# Side-chain replacements in a minibinder against ribose 5-phosphate isomerase B

A loop phenylalanine, flanked by a glycine and a threonine, marked one end of the binding site on ribose 5-phosphate isomerase B from Phycisphaerae. From there the site ran along a helix bearing both charged and hydrophobic side chains. All structures and binding effects described here were computed and await experimental testing.

Target sequence: MRIAVACDHRGYEAKRRLLPVLKSAGHQVEDLGCDSTSAVDYPDFAAPVARAVARGDADVGILMDGSGIGMSVVANKIHGVRAALVHDHVTSRRAREHNHCNVLCLGTDLLGEDQIRQIVDIFLSTGFTDGRHVRRLEKVTQVEMEECRRAADPK

Starting binder, 69 residues: SKKELMKAAEKGMKAAKDAMDENAKLDEEEEGDDSEEAKKRKKARIKRASELMKLYDRNAYALKQLILA

In silico complex, binder last:
Amino acid sequence: MRIAVACDHRGYEAKRRLLPVLKSAGHQVEDLGCDSTSAVDYPDFAAPVARAVARGDADVGILMDGSGIGMSVVANKIHGVRAALVHDHVTSRRAREHNHCNVLCLGTDLLGEDQIRQIVDIFLSTGFTDGRHVRRLEKVTQVEMEECRRAADPK
Amino acid sequence: SKKELMKAAEKGMKAAKDAMDENAKLDEEEEGDDSEEAKKRKKARIKRASELMKLYDRNAYALKQLILA
């Protein structure tokens, strides 16, 4: 897979440990920062990853900050992104199976290294399996489409 | 033209959605079949569903860009 990855300063150590795992698994990884534990603003890192996924330049995005919440907020503002704030193996599987999420958001203050590896492995290896969710995903897309039309015609 | 491109993107979204619905119908028809042949077909349907959703999303993205242009 082509994977775009970013973090803020709180996620830096977790990202640093994750990158070789992804590369050794045969994925093409683009690291979009940040590059240290020095404080940064998470939107500067979330938006480039989300845009890469939305354009089709990456298949999946992975975003890491303290809680994962800020990353998920920013990523979901980018059209074409379905970002999941994931807490465990169950939510990782459901994000793929039911919601076909394309961006994974992780709270690295809340998750150990082994949990992050398990979550990421499941997210990358789980397919969209329940056709009953097609109609619901179409409705999610139509909400986003309507917001695009409202923005193009603000009256 | 922009109008023709928007119509093509909408048609691509519908085609992908219809194919996903047919794929889901096949999955439902095989529910409860635990044979090795059925497991192999289910794995192929999962892969196909993922590819079809990706195609749907790319057409939806194109349509959104045209709306905002």
């Amino acid at each position: 897979m082509r994977i775009a990855v970013a973090c803020d300063h709180r996620g830096y150590e977790a990202k640093r440990r994750l990158l070789p795992v992804l590369k050794s698994a045969g994925h093409q990884v683009e690291d979009l920062g940040c590059d240290s534990t020095s404080a940064v603003d998470y939107p500067d890192f979330a938006a480039p990853v989300a845009r890469a996924v939305a354009r089709g330049d990456a298949d999946v995005g992975i975003l890491m900050d303290g809680s994962g919440i800020g990353m998920s907020v920013v990523a979901n503002k980018i059209h074409g992104v379905r970002a999941a704030l994931v807490h465990d193996h169950v939510t990782s599987r459901r994000a793929r199976e039911h919601n076909h999420c394309n961006v994974l958001c992780l709270g690295t203050d809340l998750l150990g290294e082994d949990q992050i590896r398990q979550i990421v492995d499941i997210f990358l290896s789980t397919g969209f399996t329940d056709g009953r969710h097609v109609r619901r995903l179409e409705k999610v897309t139509q909400v986003e489409m309507e917001e695009c039309r409202r923005a193009a015609d603000p009256k | 033209s922009k109008k023709e491109l928007m119509k093509a993107a909408e048609k691509g979204m519908k085609a992908a959605k219809d194919a996903m619905d047919e794929n889901a119908k096949l999955d439902e028809e095989e529910e409860g079949d635990d044979s090795e042949e059925a497991k192999k077909r289910k794995k192929a349907r999962i892969k196909r569903a993922s590819e079809l959703m990706k195609l749907y999303d790319r057409n939806a993205y194109a349509l959104k860009q045209l709306i905002l242009a």

The binder met the target with two helices. Each mutant was made from, and compared with, the best design up to that point, termed the parent.

## The F128 loop and adjoining helix of the target

In this binder, A24L + I46M was predicted to leave binding essentially unaltered. On helix 1, leucine reached target G131 and R132, where alanine had only grazed G131. On helix 2, isoleucine had rested against target G127 and T129, whereas methionine merely brushed F128 and T129. Gain and loss may have cancelled, and the parent was retained.

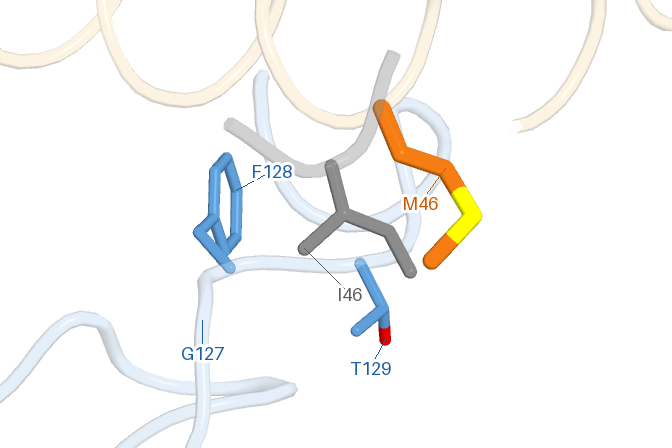
I46M beside target G127, F128 and T129, with the old side chain in gray, the new in orange and target residues in blue. Only one of the repeated predictions is pictured each time, with dashes for its possible hydrogen bonds; the text follows the consensus of the predictions, so the two can differ.

As for M13D + K17R + S50D + L63T, predicted binding ended up worse. In the parent, M13 and L63 had touched target M145, K17 had formed a salt bridge with target E138, and S50 had hydrogen-bonded to the target backbone at F128. The mutant could not be placed reliably, but polar groups beside a methionine were a plausible liability.

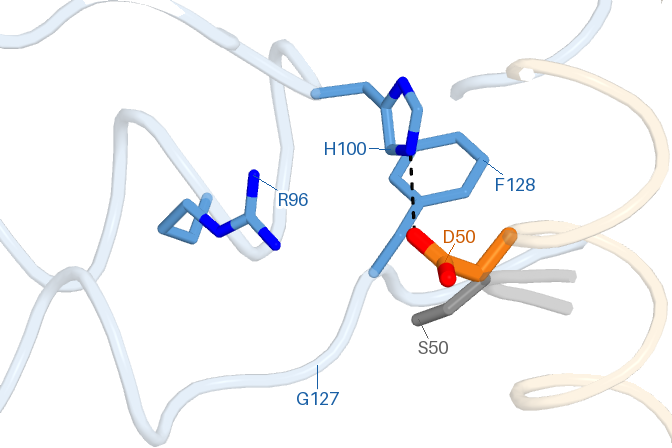
S50D with target R96, H100, G127 and F128.

With K54A + Y56P, the parent remained the better predicted binder. Its K54 had made no persistent contact, while its Y56 had lain against target E138 and T141. No dependable complex emerged. Proline removed the ring and a backbone hydrogen-bond donor, and may have distorted helix 2.

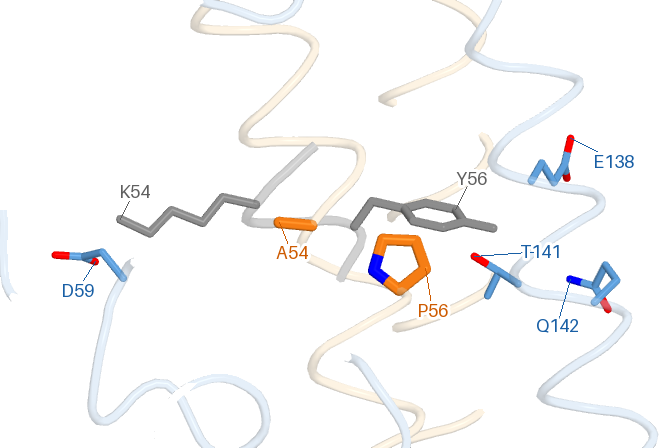
Y56P and K54A, laid onto the parent's pose, with target D59, E138, T141 and Q142.

The mutant M13Q + K17V + I46V + Y56F was classified as reducing predicted affinity. Its placement was uncertain. Valine could not reproduce the salt bridge from K17 to target E138, and the other replacements altered side chains that had met target M145, G127, T129 and T141. Their individual effects could not be separated.

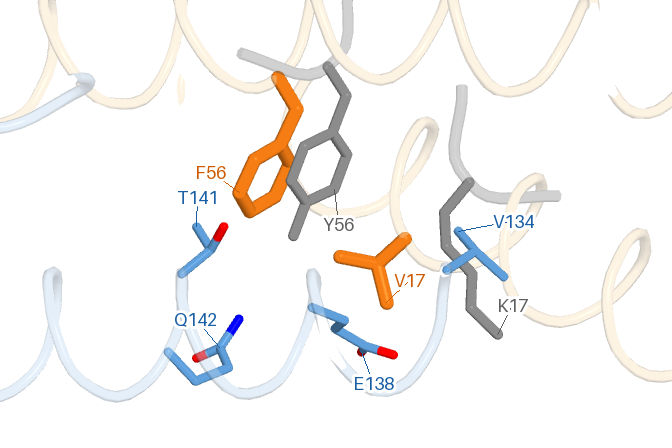
Y56F and K17V with target V134, E138, T141 and Q142.

E10K + I67L reduced the computed binding. Binder E10 had lightly touched target R149, and I67 had nestled against target M145, C148 and R149. The new contacts were unresolved, but lysine could have repelled the arginine, or leucine's different branching could have spoiled the fit.

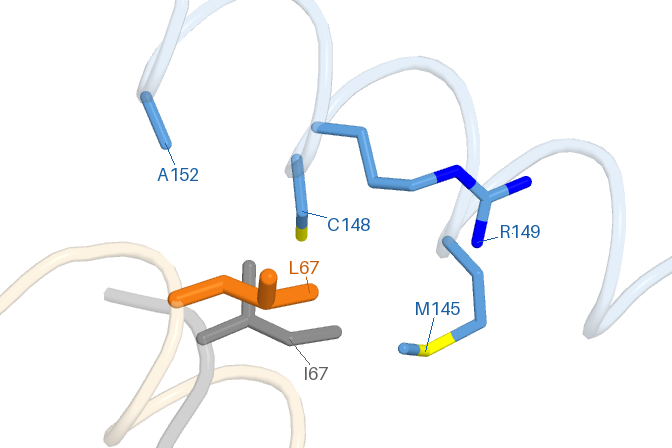
I67L with target M145, C148, R149 and A152.

As for K17N + S50V, the binder was expected to bind less well. The model settled on no clear arrangement. Asparagine lacked the charge that had paired K17 with target E138, and valine lacked the hydroxyl suited to the target backbone at F128. Either loss could have contributed.

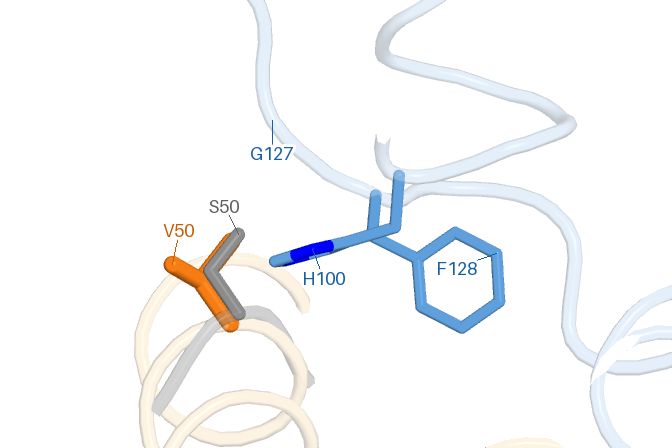
S50V, laid onto the parent's pose, with target H100, G127 and F128.

## Binder helix 2 and its flanking contacts

With A49V + Y61D, the parent was roughly matched in predicted binding. Valine touched target F128 as alanine had. Aspartate gave up the tyrosine's contacts with target A54 and R55 and only skimmed target H79, while binder I67 lost target M145. These losses had little apparent net cost, suggesting that the ring at position 61 was dispensable here. The parent was kept.

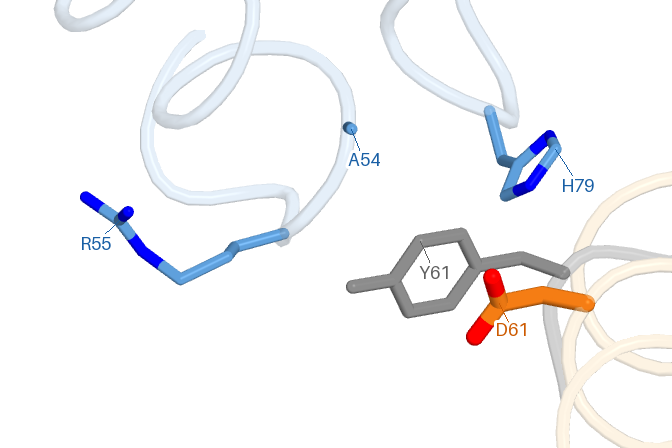
Y61D with target A54, R55 and H79.

A49G + Y56I + Y61F + L63H fell into the affinity-reducing class by prediction. The original side chains had met target F128 (position 49), E138 and T141 (56), A54 and R55 (61), and M145 (63). No trustworthy geometry was obtained, although glycine may have loosened the helix and isoleucine may have covered less surface than tyrosine.

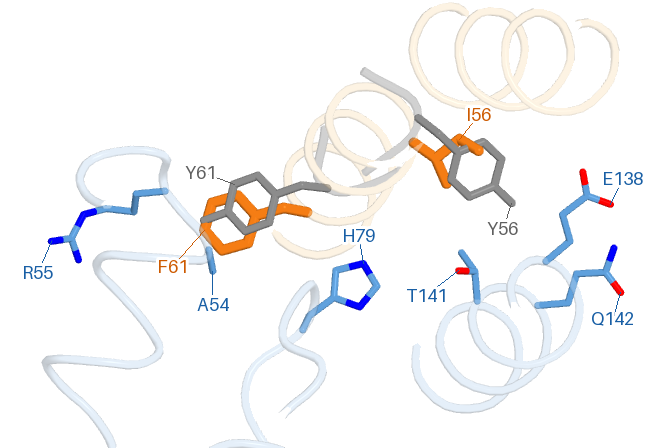
Y61F and Y56I with target A54, R55, H79, E138, T141 and Q142.

In this binder, M20L + S50F + Y56W + L63R weakened modelled binding. Parent M20 had touched target V134, but where the mutant sat was unclear. Phenylalanine could not supply the serine's hydrogen bond to the target loop, tryptophan added bulk near target T141, and arginine put a charge beside target M145.

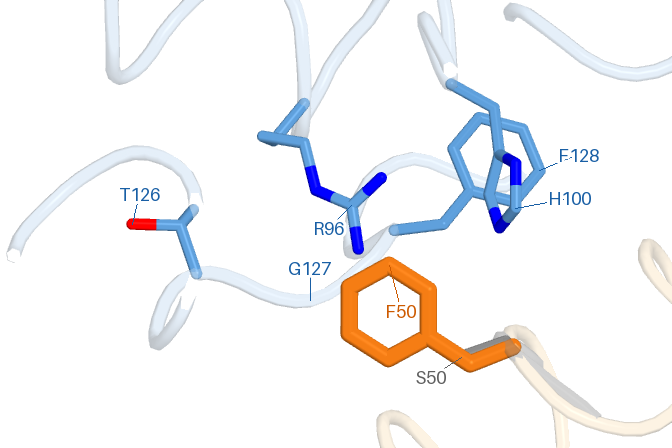
S50F, laid onto the parent's pose, with target R96, H100, T126, G127 and F128.

As for M20K + A24F + D57E + L63A, predicted binding was poorer. The complex was ill defined. Lysine introduced charge beside hydrophobic target V134, phenylalanine added bulk near target G131, and alanine offered little to target M145. Glutamate kept the charge of D57, but its extra length may have disturbed the salt bridge with target R82.

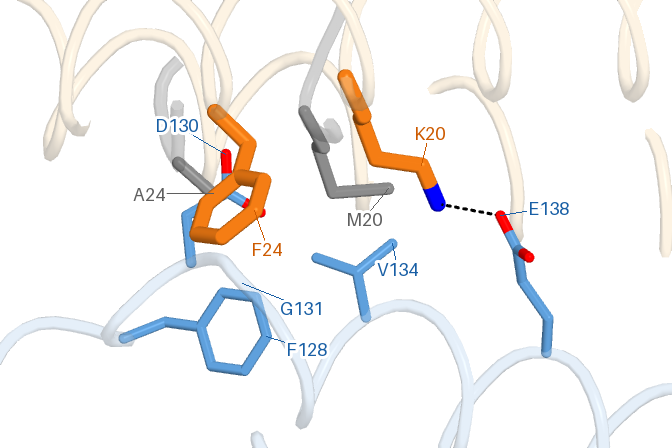
M20K and A24F with target F128, D130, G131, V134 and E138.

## The target surface from H100 to C148

With E51R + K54R, the parent was outperformed as a predicted binder. Neither original residue had held a lasting contact; R51 likewise held none, and R54 just reached target H100. Elsewhere, binder M20 gained target F128 and binder K64 lost target H79. These small shifts did not readily explain the improvement. The mutant became the parent.

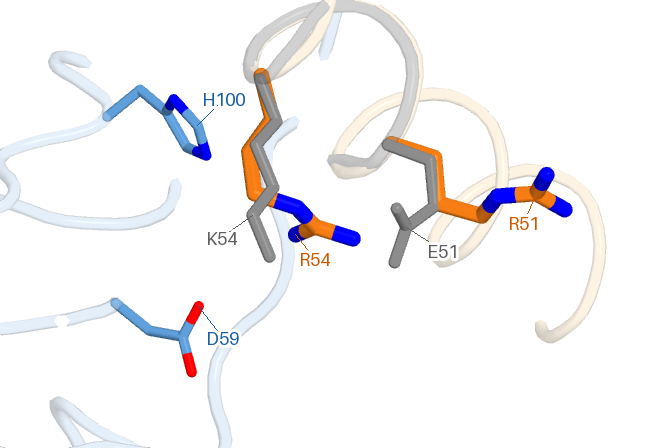
K54R and E51R with target D59 and H100.

M20L + S50D + M53K + R54K was classified as strongly reducing predicted affinity. Parent M53 had lain among target H100, F128 and L137, with M20 also touching F128. No reliable structure resulted. Placing a charged lysine in that largely hydrophobic cluster was a likely cost, though the replacements near the loop and H100 could have shared the blame.

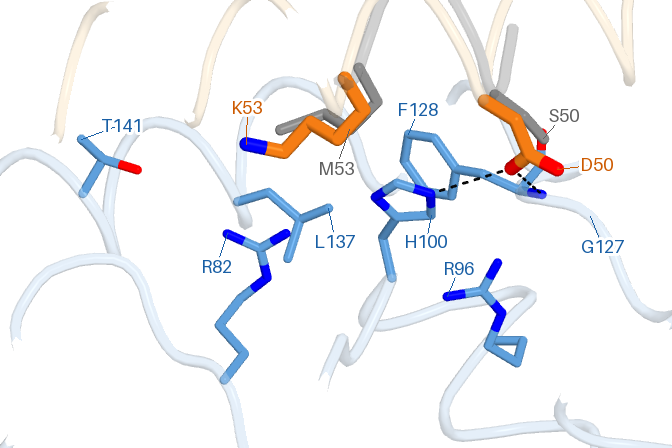
M53K and S50D with target R82, R96, H100, G127, F128, L137 and T141.

In this binder, A24V + I46W sharply reduced computed binding. Binder A24 had been in faint contact with target G131, and I46 had sat against target G127. The mutant's position remained doubtful. Since leucine and methionine had been tolerated at these positions, the rigid indole or valine's branching near the backbone may have fitted poorly.

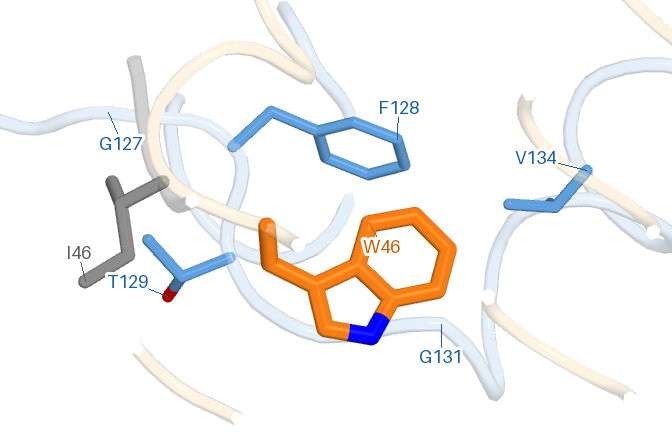
I46W with target G127, F128, T129, G131 and V134.

As for M20L + K64M, the binder ended up with far better predicted binding. Leucine kept target V134 but released F128. Methionine surrendered the lysine's salt bridge with target E144, still touched E144, M145 and C148, and added H79. An uncharged chain may have suited this patch by avoiding the cost of stripping water from lysine, although neither replacement was tested alone. Both were carried forward.

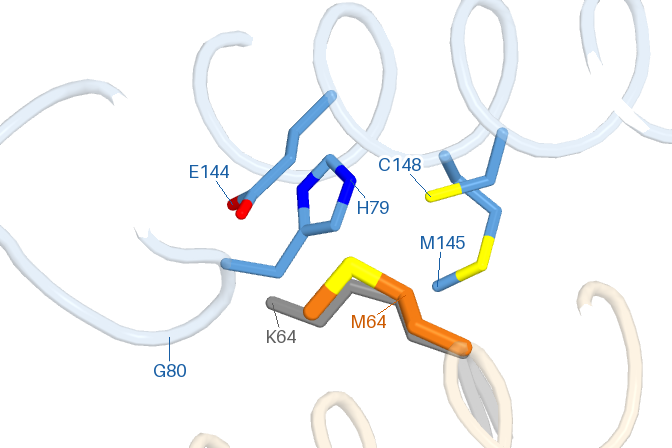
K64M with target H79, G80, E144, M145 and C148.

## Binder helix 1 and the ends of the site

With K17H + N23R + Y56T + M64K, the parent remained by far the better predicted binder. In the parent, K17 had paired with target E138 and touched V134, N23 had hydrogen-bonded to target D130, and Y56 had met target E138 and T141. The mutant had no well-supported placement. Its decline was consistent with a preference for methionine at 64, but could also have come from those other positions.

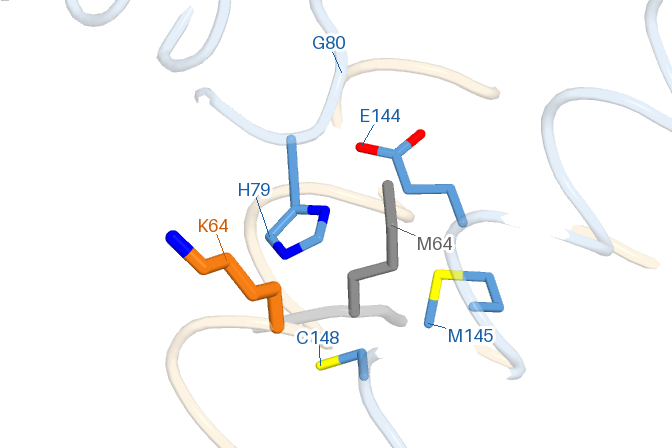
M64K with target H79, G80, E144, M145 and C148.

The mutant A19G + D21F + A38G + S50E was classified as enhancing predicted affinity. Phenylalanine lay across target G131, V134 and R135, where aspartate had scarcely reached V134. Glutamate exchanged the serine's bond to the target backbone for a salt bridge with R96 and a hydrogen bond with H100. Its length may have mattered, since mutants with aspartate there had fared poorly, albeit alongside other changes. Positions 19 and 38 stayed clear of the target.

Contacts also shifted nearby: binder A24 met target D130 and binder D27 hydrogen-bonded to target T129, while binder N23 and A49 lost D130 and K17 lost V134. No single replacement could be credited, and all four passed into the new parent.

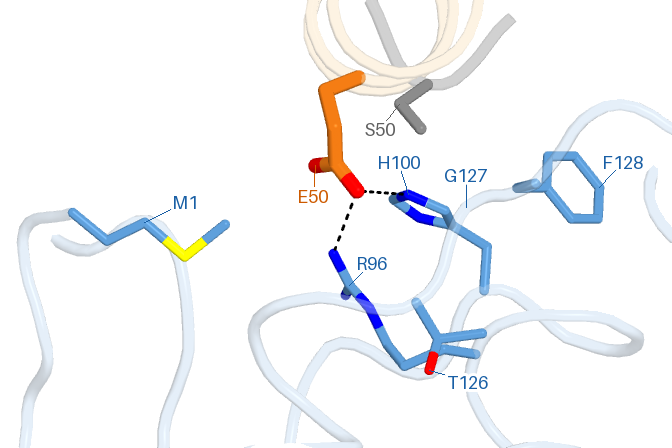
S50E with target M1, R96, H100, T126, G127 and F128.

In this binder, N23H + A49Q lowered predicted binding. Histidine lost the asparagine's light touch on target T129. Glutamine hydrogen-bonded to the backbone of target F128, which alanine had only brushed, and binder Y56 gained a hydrogen bond to target T141. However, binder D27 let go of T129 and I67 of M145, so the new bonds may have come at the expense of the existing fit.

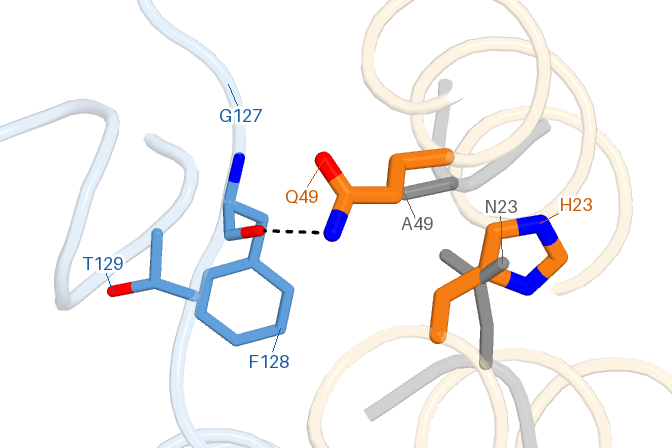
A49Q and N23H with target G127, F128 and T129.

As for M13A + K17F + Y61I + M64R, modelled binding ended up far worse. Alanine lost target M145. Phenylalanine spread over target V134, L137, E138 and T141 but forfeited the salt bridge to E138, and isoleucine kept target A54 without R55. Arginine restored a salt bridge to target E144, which evidently did not compensate. Binder F21, A24 and I67 also lost target G131, D130 and M145, respectively.

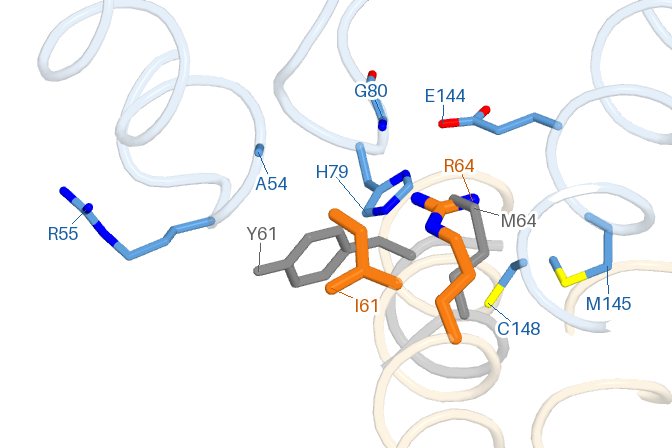
M64R and Y61I with target A54, R55, H79, G80, E144, M145 and C148.

## What the predictions favored

The best design carried A19G + M20L + D21F + A38G + S50E + E51R + K54R + K64M. It had a confidently modelled interface and was predicted to bind far better than the starting binder.

Final sequence: SKKELMKAAEKGMKAAKDGLFENAKLDEEEEGDDSEEGKKRKKARIKRAERLMRLYDRNAYALMQLILA

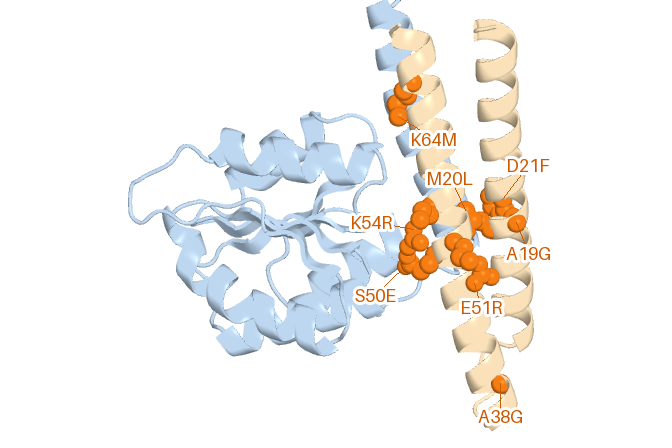
The final complex, with the target in pale blue, the binder in pale orange and side chains differing from the start as orange spheres.

The predictions favored hydrophobic side chains along the site, although no replacement was isolated. Binder M13, L63, M64, I67 and L68 covered the patch around target M145 and C148. Binder L20 and F21 met target V134, M53 lay against target F128 and L137, and Y56 against target T141. Binder Y61 appeared more open to change.

Charge was favored where it had a suitable partner: binder K17 with target E138, E50 with target R96, D57 with target R82 and, in the final model, R54 with target D59. Along the target loop, the best design kept compact A24 and I46, with D27 hydrogen-bonded to target T129.

The predictions argued against mutants that put charge at binder positions 20, 53, 63 or 64, removed lysine from 17, introduced proline into helix 2 or placed tryptophan at 46. Added polar bonds were not enough when established contacts were lost with them.